# Editing an antibody Fv against a Pseudomonas SMI1/KNR4 family protein

Target, a Pseudomonas SMI1/KNR4 family protein: MSRLEKLLSISGEPLALPDTLDARSRDLAGTRADELESLLLRRNGFYAFESALHVFATGATAPGSESSLQQWNAPELWRFEFPELEEAPVLFFAEDVFGVQFCLRQGQVHTFEPETGKFEYLADDLEGWAAEILADYKFLTGWPLANAWQALHGPLAQGQRLLPITGFAFGGAFAVENLRTGDAIEGMRYRGYIAQQMKGMAAGTVVKLTVS

Starting heavy and light chains, each numbered sequentially: VH: EVQLQQSGPELVQPGASVKISCKTSGYTFTNYIMHWVKQSHGKSLEWIGGIFPLFDLISYKQSFKDKATLTVDKSSSTAYMELNSLTSEDSAVYYCATDYKGYWGQGTLVTVSA VL: DILLTQSPAILSVSPGERVSFSCRASQSVSYRLHWFQQRINGSPRLLIEYASTSASGIPSRFSGSGSGTDFTLTINSVESEDIADYYCQQTNEYPLTFGSGTKLEIK

The predicted pose of the binder on its target:
Amino acid sequence: MSRLEKLLSISGEPLALPDTLDARSRDLAGTRADELESLLLRRNGFYAFESALHVFATGATAPGSESSLQQWNAPELWRFEFPELEEAPVLFFAEDVFGVQFCLRQGQVHTFEPETGKFEYLADDLEGWAAEILADYKFLTGWPLANAWQALHGPLAQGQRLLPITGFAFGGAFAVENLRTGDAIEGMRYRGYIAQQMKGMAAGTVVKLTVS
Amino acid sequence: EVQLQQSGPELVQPGASVKISCKTSGYTFTNYIMHWVKQSHGKSLEWIGGIFPLFDLISYKQSFKDKATLTVDKSSSTAYMELNSLTSEDSAVYYCATDYKGYWGQGTLVTVSA
Amino acid sequence: DILLTQSPAILSVSPGERVSFSCRASQSVSYRLHWFQQRINGSPRLLIEYASTSASGIPSRFSGSGSGTDFTLTINSVESEDIADYYCQQTNEYPLTFGSGTKLEIK
Repeated sequence: MSRLEKLLSISGEPLALPDTLDARSRDLAGTRADELESLLLRRNGFYAFESALHVFATGATAPGSESSLQQWNAPELWRFEFPELEEAPVLFFAEDVFGVQFCLRQGQVHTFEPETGKFEYLADDLEGWAAEILADYKFLTGWPLANAWQALHGPLAQGQRLLPITGFAFGGAFAVENLRTGDAIEGMRYRGYIAQQMKGMAAGTVVKLTVS
Repeated sequence: EVQLQQSGPELVQPGASVKISCKTSGYTFTNYIMHWVKQSHGKSLEWIGGIFPLFDLISYKQSFKDKATLTVDKSSSTAYMELNSLTSEDSAVYYCATDYKGYWGQGTLVTVSA
Repeated sequence: DILLTQSPAILSVSPGERVSFSCRASQSVSYRLHWFQQRINGSPRLLIEYASTSASGIPSRFSGSGSGTDFTLTINSVESEDIADYYCQQTNEYPLTFGSGTKLEIK
């Protein structure tokens, strides 16, 4: 059994009927486009690890439902907030419970941390990605906090993520007390907003620290 | 429910100063920039400046940098704008507006008597 | 500073008509263009953020489109409560700037 097959065997139901990638998603995915399409034809989007891992579905979604793969990667949704994405062919196909993205980049799988705007290599292909997830799901999906939070507050809804009240990059604790449910799109936009405002306010204006 | 409650109208003499308050509730005050906007009678909206409480960053439009002073009190979730050396050209309605979902205060009328 | 030019200055329409408001930026503002409504004696109210995303509680007859330098706010079927001034605002760079506004009148 391949690692992708093993991951699917422990994952939730498909989020949509099997479907193919559109032309833009294929261009962004590059050499991994056929590989991703094959995965989504087997299971078109899913959650795993008690909602800690989310793989986006391709194709049309119902109004008011979570974003499709195409919508999630649309330039106007949240990507415009991140200068690192401006000319990079990158397809975001999955995310952990905090909204850290898994993406196809440079023919490989990388993570994208929205609090910092940084990419990190994870695996050479989707099989390798599934192997990494299965080997280290507690870290790579955030399952321990997802499990603890949901034990206290009930199931996390589709399209929602667990967002830090104080960002992890800004000293926020990895603890249930520092988490709230939030819309996945708003979570990405807010982290991009922070990056943009810190850059813009520091670069273009007089900065005055007020001690209170 | 999100609220931005501004202090009441001010009638003042030329050369005086005023300090307008903007008390907030219903969202995490520190996580979003608070902006201040001037609207003169029959004129468009003019951005004065903004203050980002989370990082203690402040930005002013150049024309207001010597006119306005922005501060916050994080413990009461209240933003302040002080306008100094008032003239008749400063007579306007002044708004606070948060970046959190674009909420605005009710406005504060400042009238500088001749 | 980025200049936002709104046109026309006044729109006069009958109830039920479709109207469009134009906002043009002097340089690209990407998707960081927002639309506000201000009724007489009222505060501005956010209608559309990031060019096309409706704010919470905004009627579906309001929609926005555009990117870069050319933006449009549309009301599919104007209602009497839509009598107001409409402003665009850019947040791409400081200082933040507003358009001069378009007044909507109902015949």

All structures and binding changes here are computed predictions, not measurements.

## Heavy L57N + light T53W

Q: How do heavy L57N + light T53W affect the predicted favourability of binding?

A: It falls sharply. In the parent, heavy L57 (CDR-H2) rests on target M198, M201 and V207, and light T53 (CDR-L2) hydrogen-bonds to target R189. Polar asparagine or bulky tryptophan could disrupt these contacts, but the mutant cannot be placed reliably.

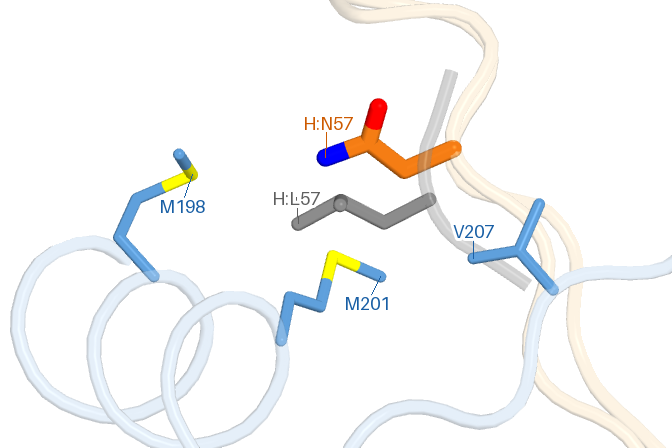
Heavy L57N near target M198, M201 and V207, with the old side chain gray, the new orange and target residues blue. These views use one predicted model apiece and draw its polar contacts as dashes; some don't hold up in repeat predictions, and the text doesn't count them.

## Heavy G50V + L57V

Q: Do heavy G50V + L57V reduce predicted affinity?

A: Yes, greatly. In CDR-H2, V50 presses on target M201, which glycine only grazed, while the shorter V57 no longer reaches target V207. Light-chain contacts with target P75 and F80 also lapse, suggesting a wider disturbance. The parent stays.

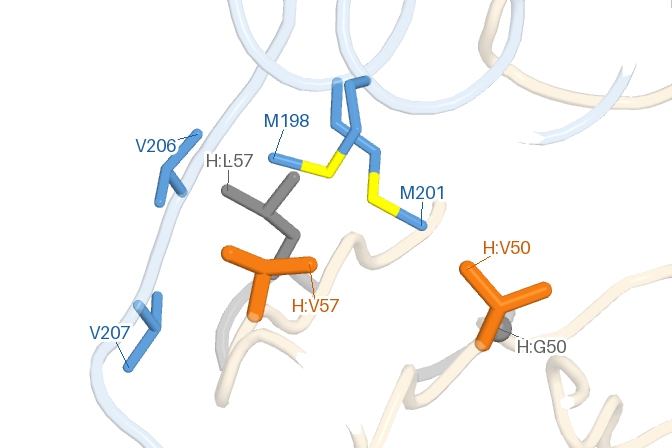
Heavy G50V + L57V near target M198, M201 and V207.

## Light Y94L

Q: Does light Y94L hurt or help modelled binding?

A: It hurts badly. Light Y94 (CDR-L3) hydrogen-bonds to target Q197 and lies against Q197, G200 and M201. Leucine has no hydroxyl and meets only target T205, which probably explains the loss.

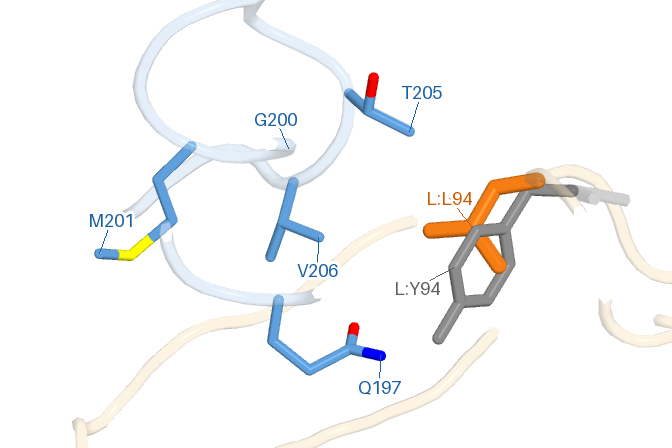
Light Y94L near target Q197, G200, M201 and T205.

## Heavy N31M + I58H + light N92Q + Y94L

Q: Does the heavy N31M + I58H + light N92Q + Y94L mutant lose predicted affinity?

A: No, it gains affinity and becomes the parent. Heavy M31 (CDR-H1) keeps asparagine's backbone hydrogen bond and packing with target Y190, and adds target T166 and F170. Heavy H58 (CDR-H2) and light L94 only brush the target; light position 92 (CDR-L3) still makes no lasting contact.

Methionine's nonpolar reach is a plausible cause, but the binder also shifts, and no edit can be credited alone. Light Y94L, costly by itself, is carried along.

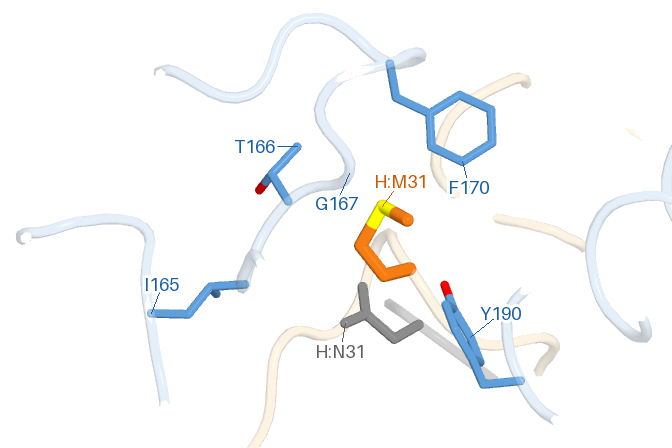
Heavy N31M near target T166, F170 and Y190.

## Heavy M31D + H58V

Q: Is the heavy M31D + H58V mutant a weaker or stronger partner?

A: Much weaker, the model predicts, and it finds no dependable arrangement. Short, charged aspartate seems a poor substitute for methionine against target F170 and Y190, though replacing the lightly engaged heavy H58 may contribute.

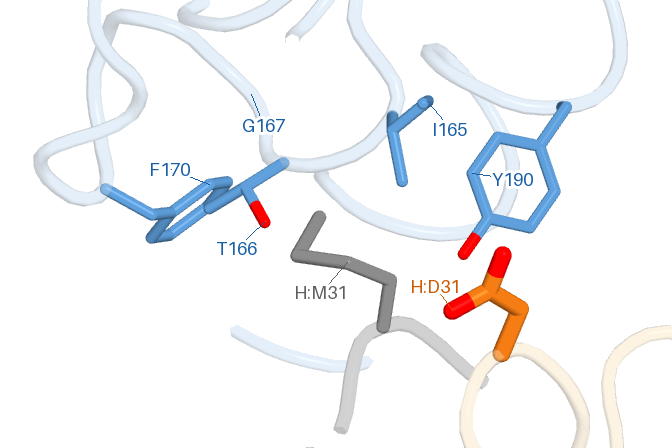
Heavy M31D near target T166, F170 and Y190.

## Heavy M31I + L54V

Q: How do heavy M31I + L54V affect the computed favourability of binding?

A: It hardly changes, so the parent stays. Heavy I31 keeps the backbone bond to target Y190 but packs against target I165 and R180 instead. Heavy V54 (CDR-H2) gives up leucine's contact with target F170. New hydrogen bonds from heavy D56 and H58 to the backbone of target G204 and A203 may compensate.

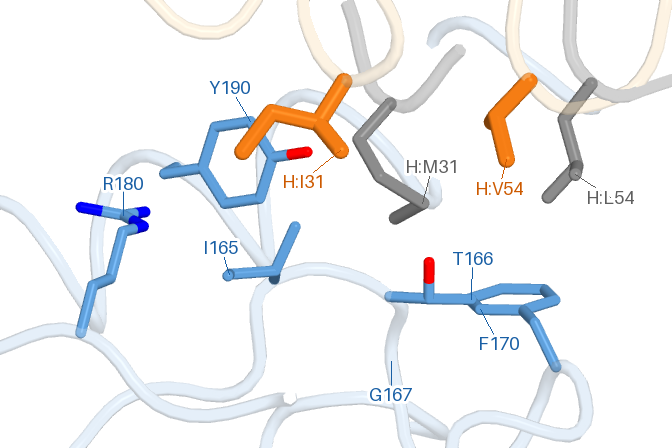
Heavy M31I + L54V near target I165, F170, R180 and Y190.

## Heavy M31K

Q: Does heavy M31K reduce predicted affinity?

A: Yes, severely, and the complex becomes uncertain. Lysine is long and flexible like methionine, so its charge is the likely problem beside target F170 and Y190.

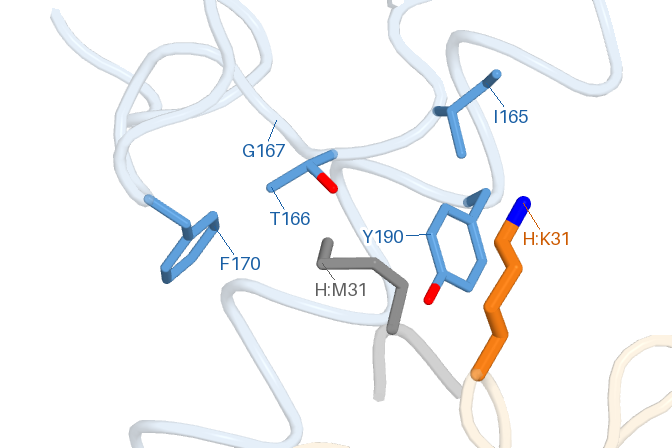
Heavy M31K near target T166, F170 and Y190.

## Heavy F55K

Q: Does heavy F55K hurt or help modelled binding?

A: It helps, and the edit is kept. Heavy F55 (CDR-H2) contacts target F170 and M198; lysine retains F170, which heavy F52 now also meets. Perhaps lysine's hydrocarbon stem supplies enough packing while making room for F52, though the contacts do not fully explain the gain.

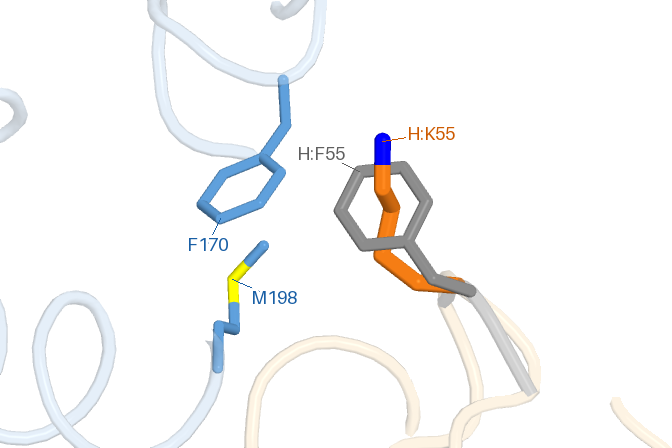
Heavy F55K near target F170 and M198.

## Heavy F52P + K55S

Q: Does the heavy F52P + K55S mutant lose predicted affinity?

A: Yes, a great deal, and its placement is unreliable. Heavy F52 (CDR-H2) spans target F170, I194, M198 and M201. Proline probably cannot cover that hydrophobic patch, and serine lacks the stem that lysine lays against F170.

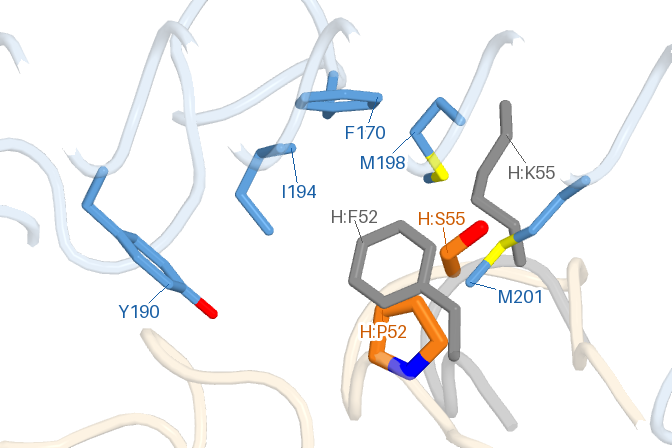
Heavy F52P + K55S near target F170, I194, M198 and M201.

## Heavy Y32R + light L96S

Q: Is the heavy Y32R + light L96S mutant a weaker or stronger partner?

A: Far weaker, by prediction. Heavy R32 (CDR-H1) meets target Y190 as tyrosine did, but brings positive charge near target R180, probably causing repulsion. Light S96 (CDR-L3) also loses leucine's faint contact with target Q197.

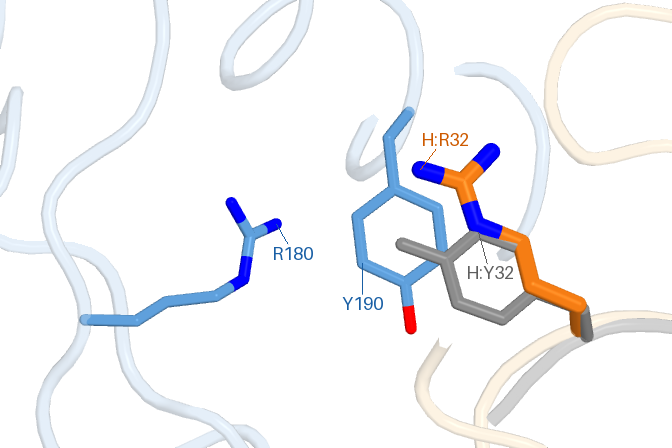
Heavy Y32R near target R180 and Y190.

## Heavy T28S + L54A

Q: How do heavy T28S + L54A affect the predicted favourability of binding?

A: It rises, making this mutant the parent. Heavy S28 (CDR-H1) hydrogen-bonds to the backbone of target I165, a residue threonine merely leaned on. Heavy A54 still contacts target F170. Smaller side chains may let these loops fit better, although their contributions cannot be separated.

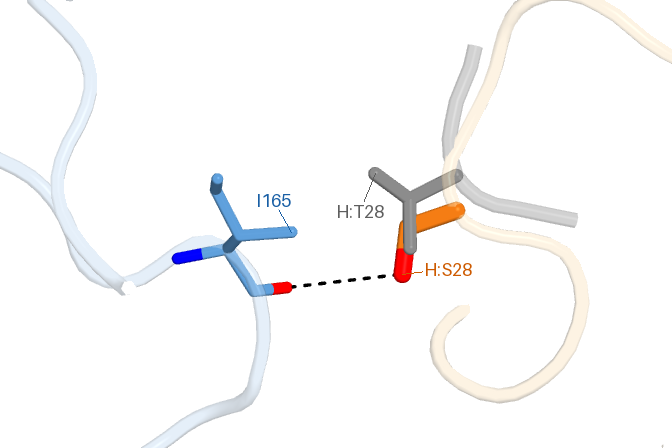
Heavy T28S near target I165.

## Heavy S28F + L57F + light Y50R + T91S

Q: Do heavy S28F + L57F + light Y50R + T91S reduce predicted affinity?

A: Yes, steeply. Heavy F28 trades the hydrogen bond to target I165 for packing, and heavy F57 adds target F170, which heavy M31 loses. Light R50 (CDR-L2) turns tyrosine's hydrogen bond with target E81 into a salt bridge, but sits near the like-charged target R189, whose bond to light T53 disappears. Light S91 (CDR-L3) loses a backbone hydrogen bond with target Q197. Repulsion and lost bonds may outweigh the additions.

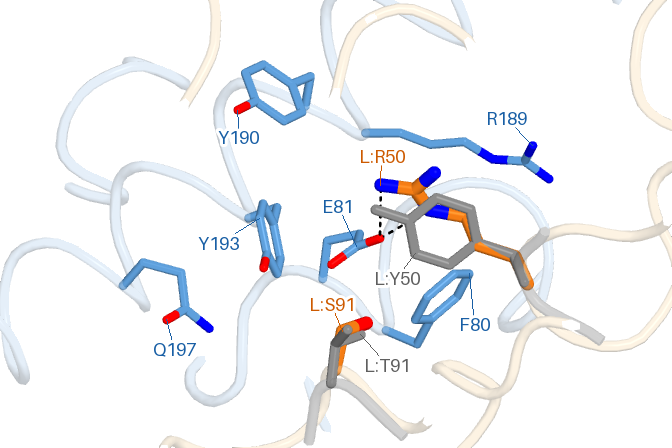
Light Y50R + T91S near target E81, R189, Y193 and Q197.

## Heavy S28T + M31N + H58I + light Y31L

Q: Do heavy S28T + M31N + H58I + light Y31L hurt or help modelled binding?

A: They hurt badly, leaving no trustworthy structure. The heavy edits restore starting residues where the parent engages target I165, F170 and A202. Light Y31L (CDR-L1) removes a ring from against target E76 and F80. Any of these could matter.

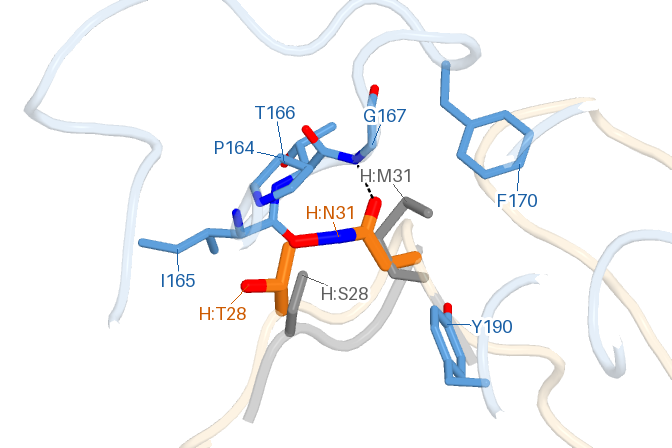
Heavy S28T + M31N near target I165, T166, F170 and Y190.

## Heavy D99Y + light Y31W

Q: Does the heavy D99Y + light Y31W mutant lose predicted affinity?

A: Yes. Heavy Y99 (CDR-H3) adds packing with target Y190 but forfeits aspartate's hydrogen bond to target Y193. Light W31 extends from target E76 and F80 to P75. The extra aromatic contact apparently does not repay the lost bond.

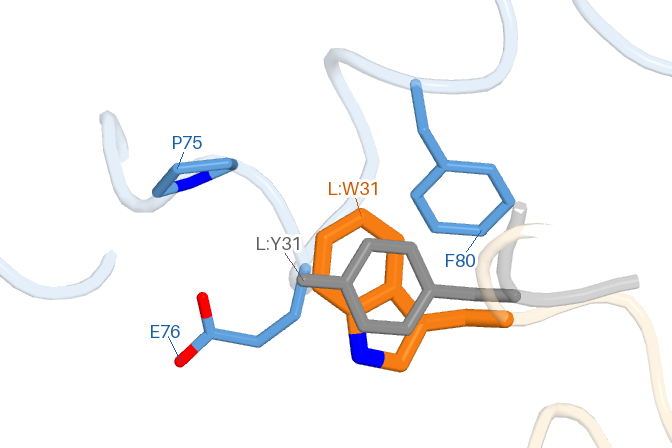
Light Y31W near target P75, E76 and F80.

## Heavy M31N + H58I

Q: Is the heavy M31N + H58I mutant a weaker or stronger partner?

A: It is predicted to be much weaker. Heavy N31 gains hydrogen bonds to target Y190 and the backbone of I165 and G167, but lacks methionine's packing on target T166 and F170. Heavy I58 loses the backbone pairing with target A202, and the binder shifts. These two positions evidently matter, singly or together.

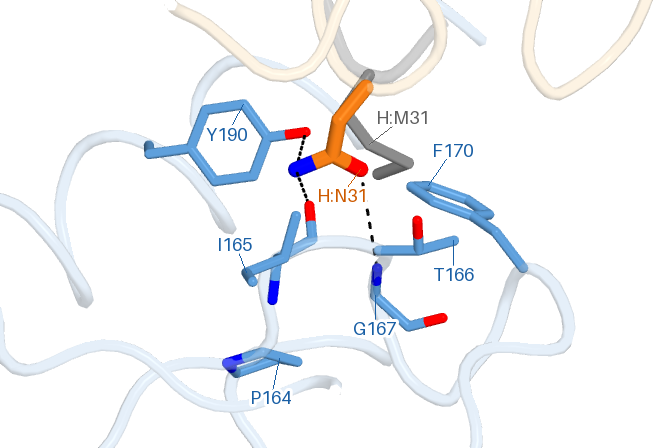
Heavy M31N near target I165, G167, F170 and Y190.

## Heavy Y32F + D99E + light S30L + Y31F

Q: How do heavy Y32F + D99E + light S30L + Y31F affect the computed favourability of binding?

A: It drops sharply. Both phenylalanines keep the tyrosines' packing, and heavy E99 still hydrogen-bonds to target Y193. Light L30 (CDR-L1) loses only a glancing contact with target F80, and heavy A54 leaves target F170. These small changes do not explain so large a fall.

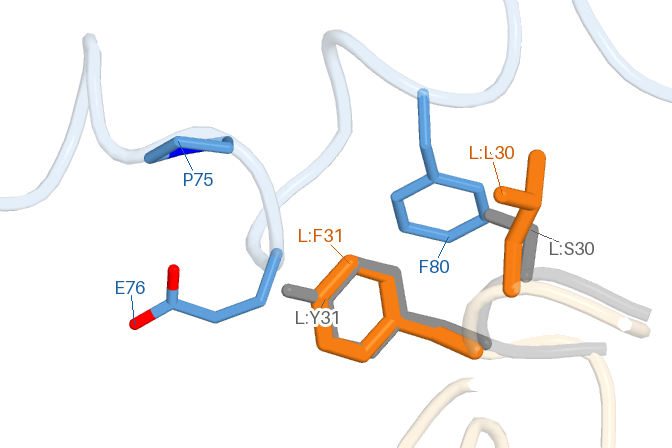
Light S30L + Y31F near target P75, E76 and F80.

## Heavy T30Q

Q: Does heavy T30Q reduce predicted affinity?

A: No, it seems steady, and the parent stays. Heavy T30 (CDR-H1) has no lasting contact, and glutamine just skims target T166. Heavy A54 again leaves target F170, suggesting that this contact is dispensable.

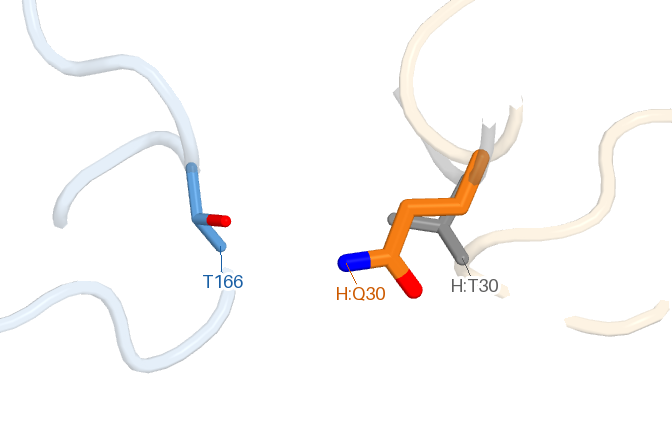
Heavy T30Q near target T166.

## What the predictions favour

The best design carries heavy T28S + N31M + L54A + F55K + I58H and light N92Q + Y94L, and is predicted to bind far better than the start.

Final sequences: VH: EVQLQQSGPELVQPGASVKISCKTSGYSFTMYIMHWVKQSHGKSLEWIGGIFPAKDLHSYKQSFKDKATLTVDKSSSTAYMELNSLTSEDSAVYYCATDYKGYWGQGTLVTVSA VL: DILLTQSPAILSVSPGERVSFSCRASQSVSYRLHWFQQRINGSPRLLIEYASTSASGIPSRFSGSGSGTDFTLTINSVESEDIADYYCQQTQELPLTFGSGTKLEIK

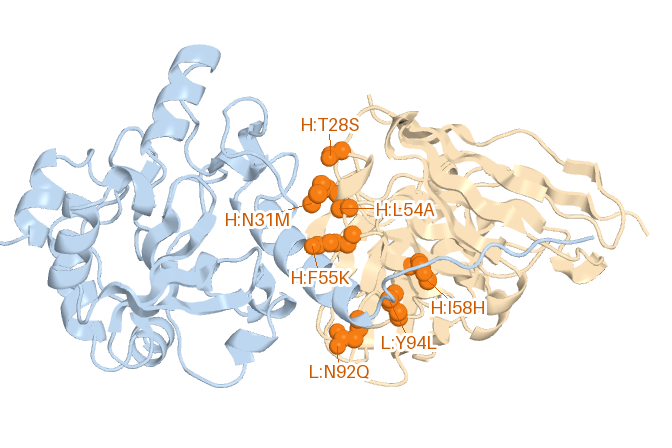
The final complex, with the target pale blue, the binder pale orange and side chains that differ from the start as orange spheres.

The predictions favour nonpolar coverage of target F170, Y190, I194, M198 and M201, supplied by heavy M31, Y32, I33, F52 and L57. Heavy position 31 appears to need a hydrophobic side chain, whereas heavy 55 prefers lysine to phenylalanine. Small residues at heavy 28 and 54 do well together.

Polar contacts surround this core: heavy S28, H58, D99 and K101 pair with target I165, A202, Y193 and E186, respectively. Light Y31, R32 and Y50 cover target F80, the last two also bonding to E81, while light T53 and T91 hydrogen-bond to target R189 and Q197.

The predictions discourage charge at heavy 31, new positive charge near target R180 or R189, shrinking heavy F52 or L57, and trading established hydrogen bonds for bulk. Several of these warnings rest on combined edits, so they remain inferences.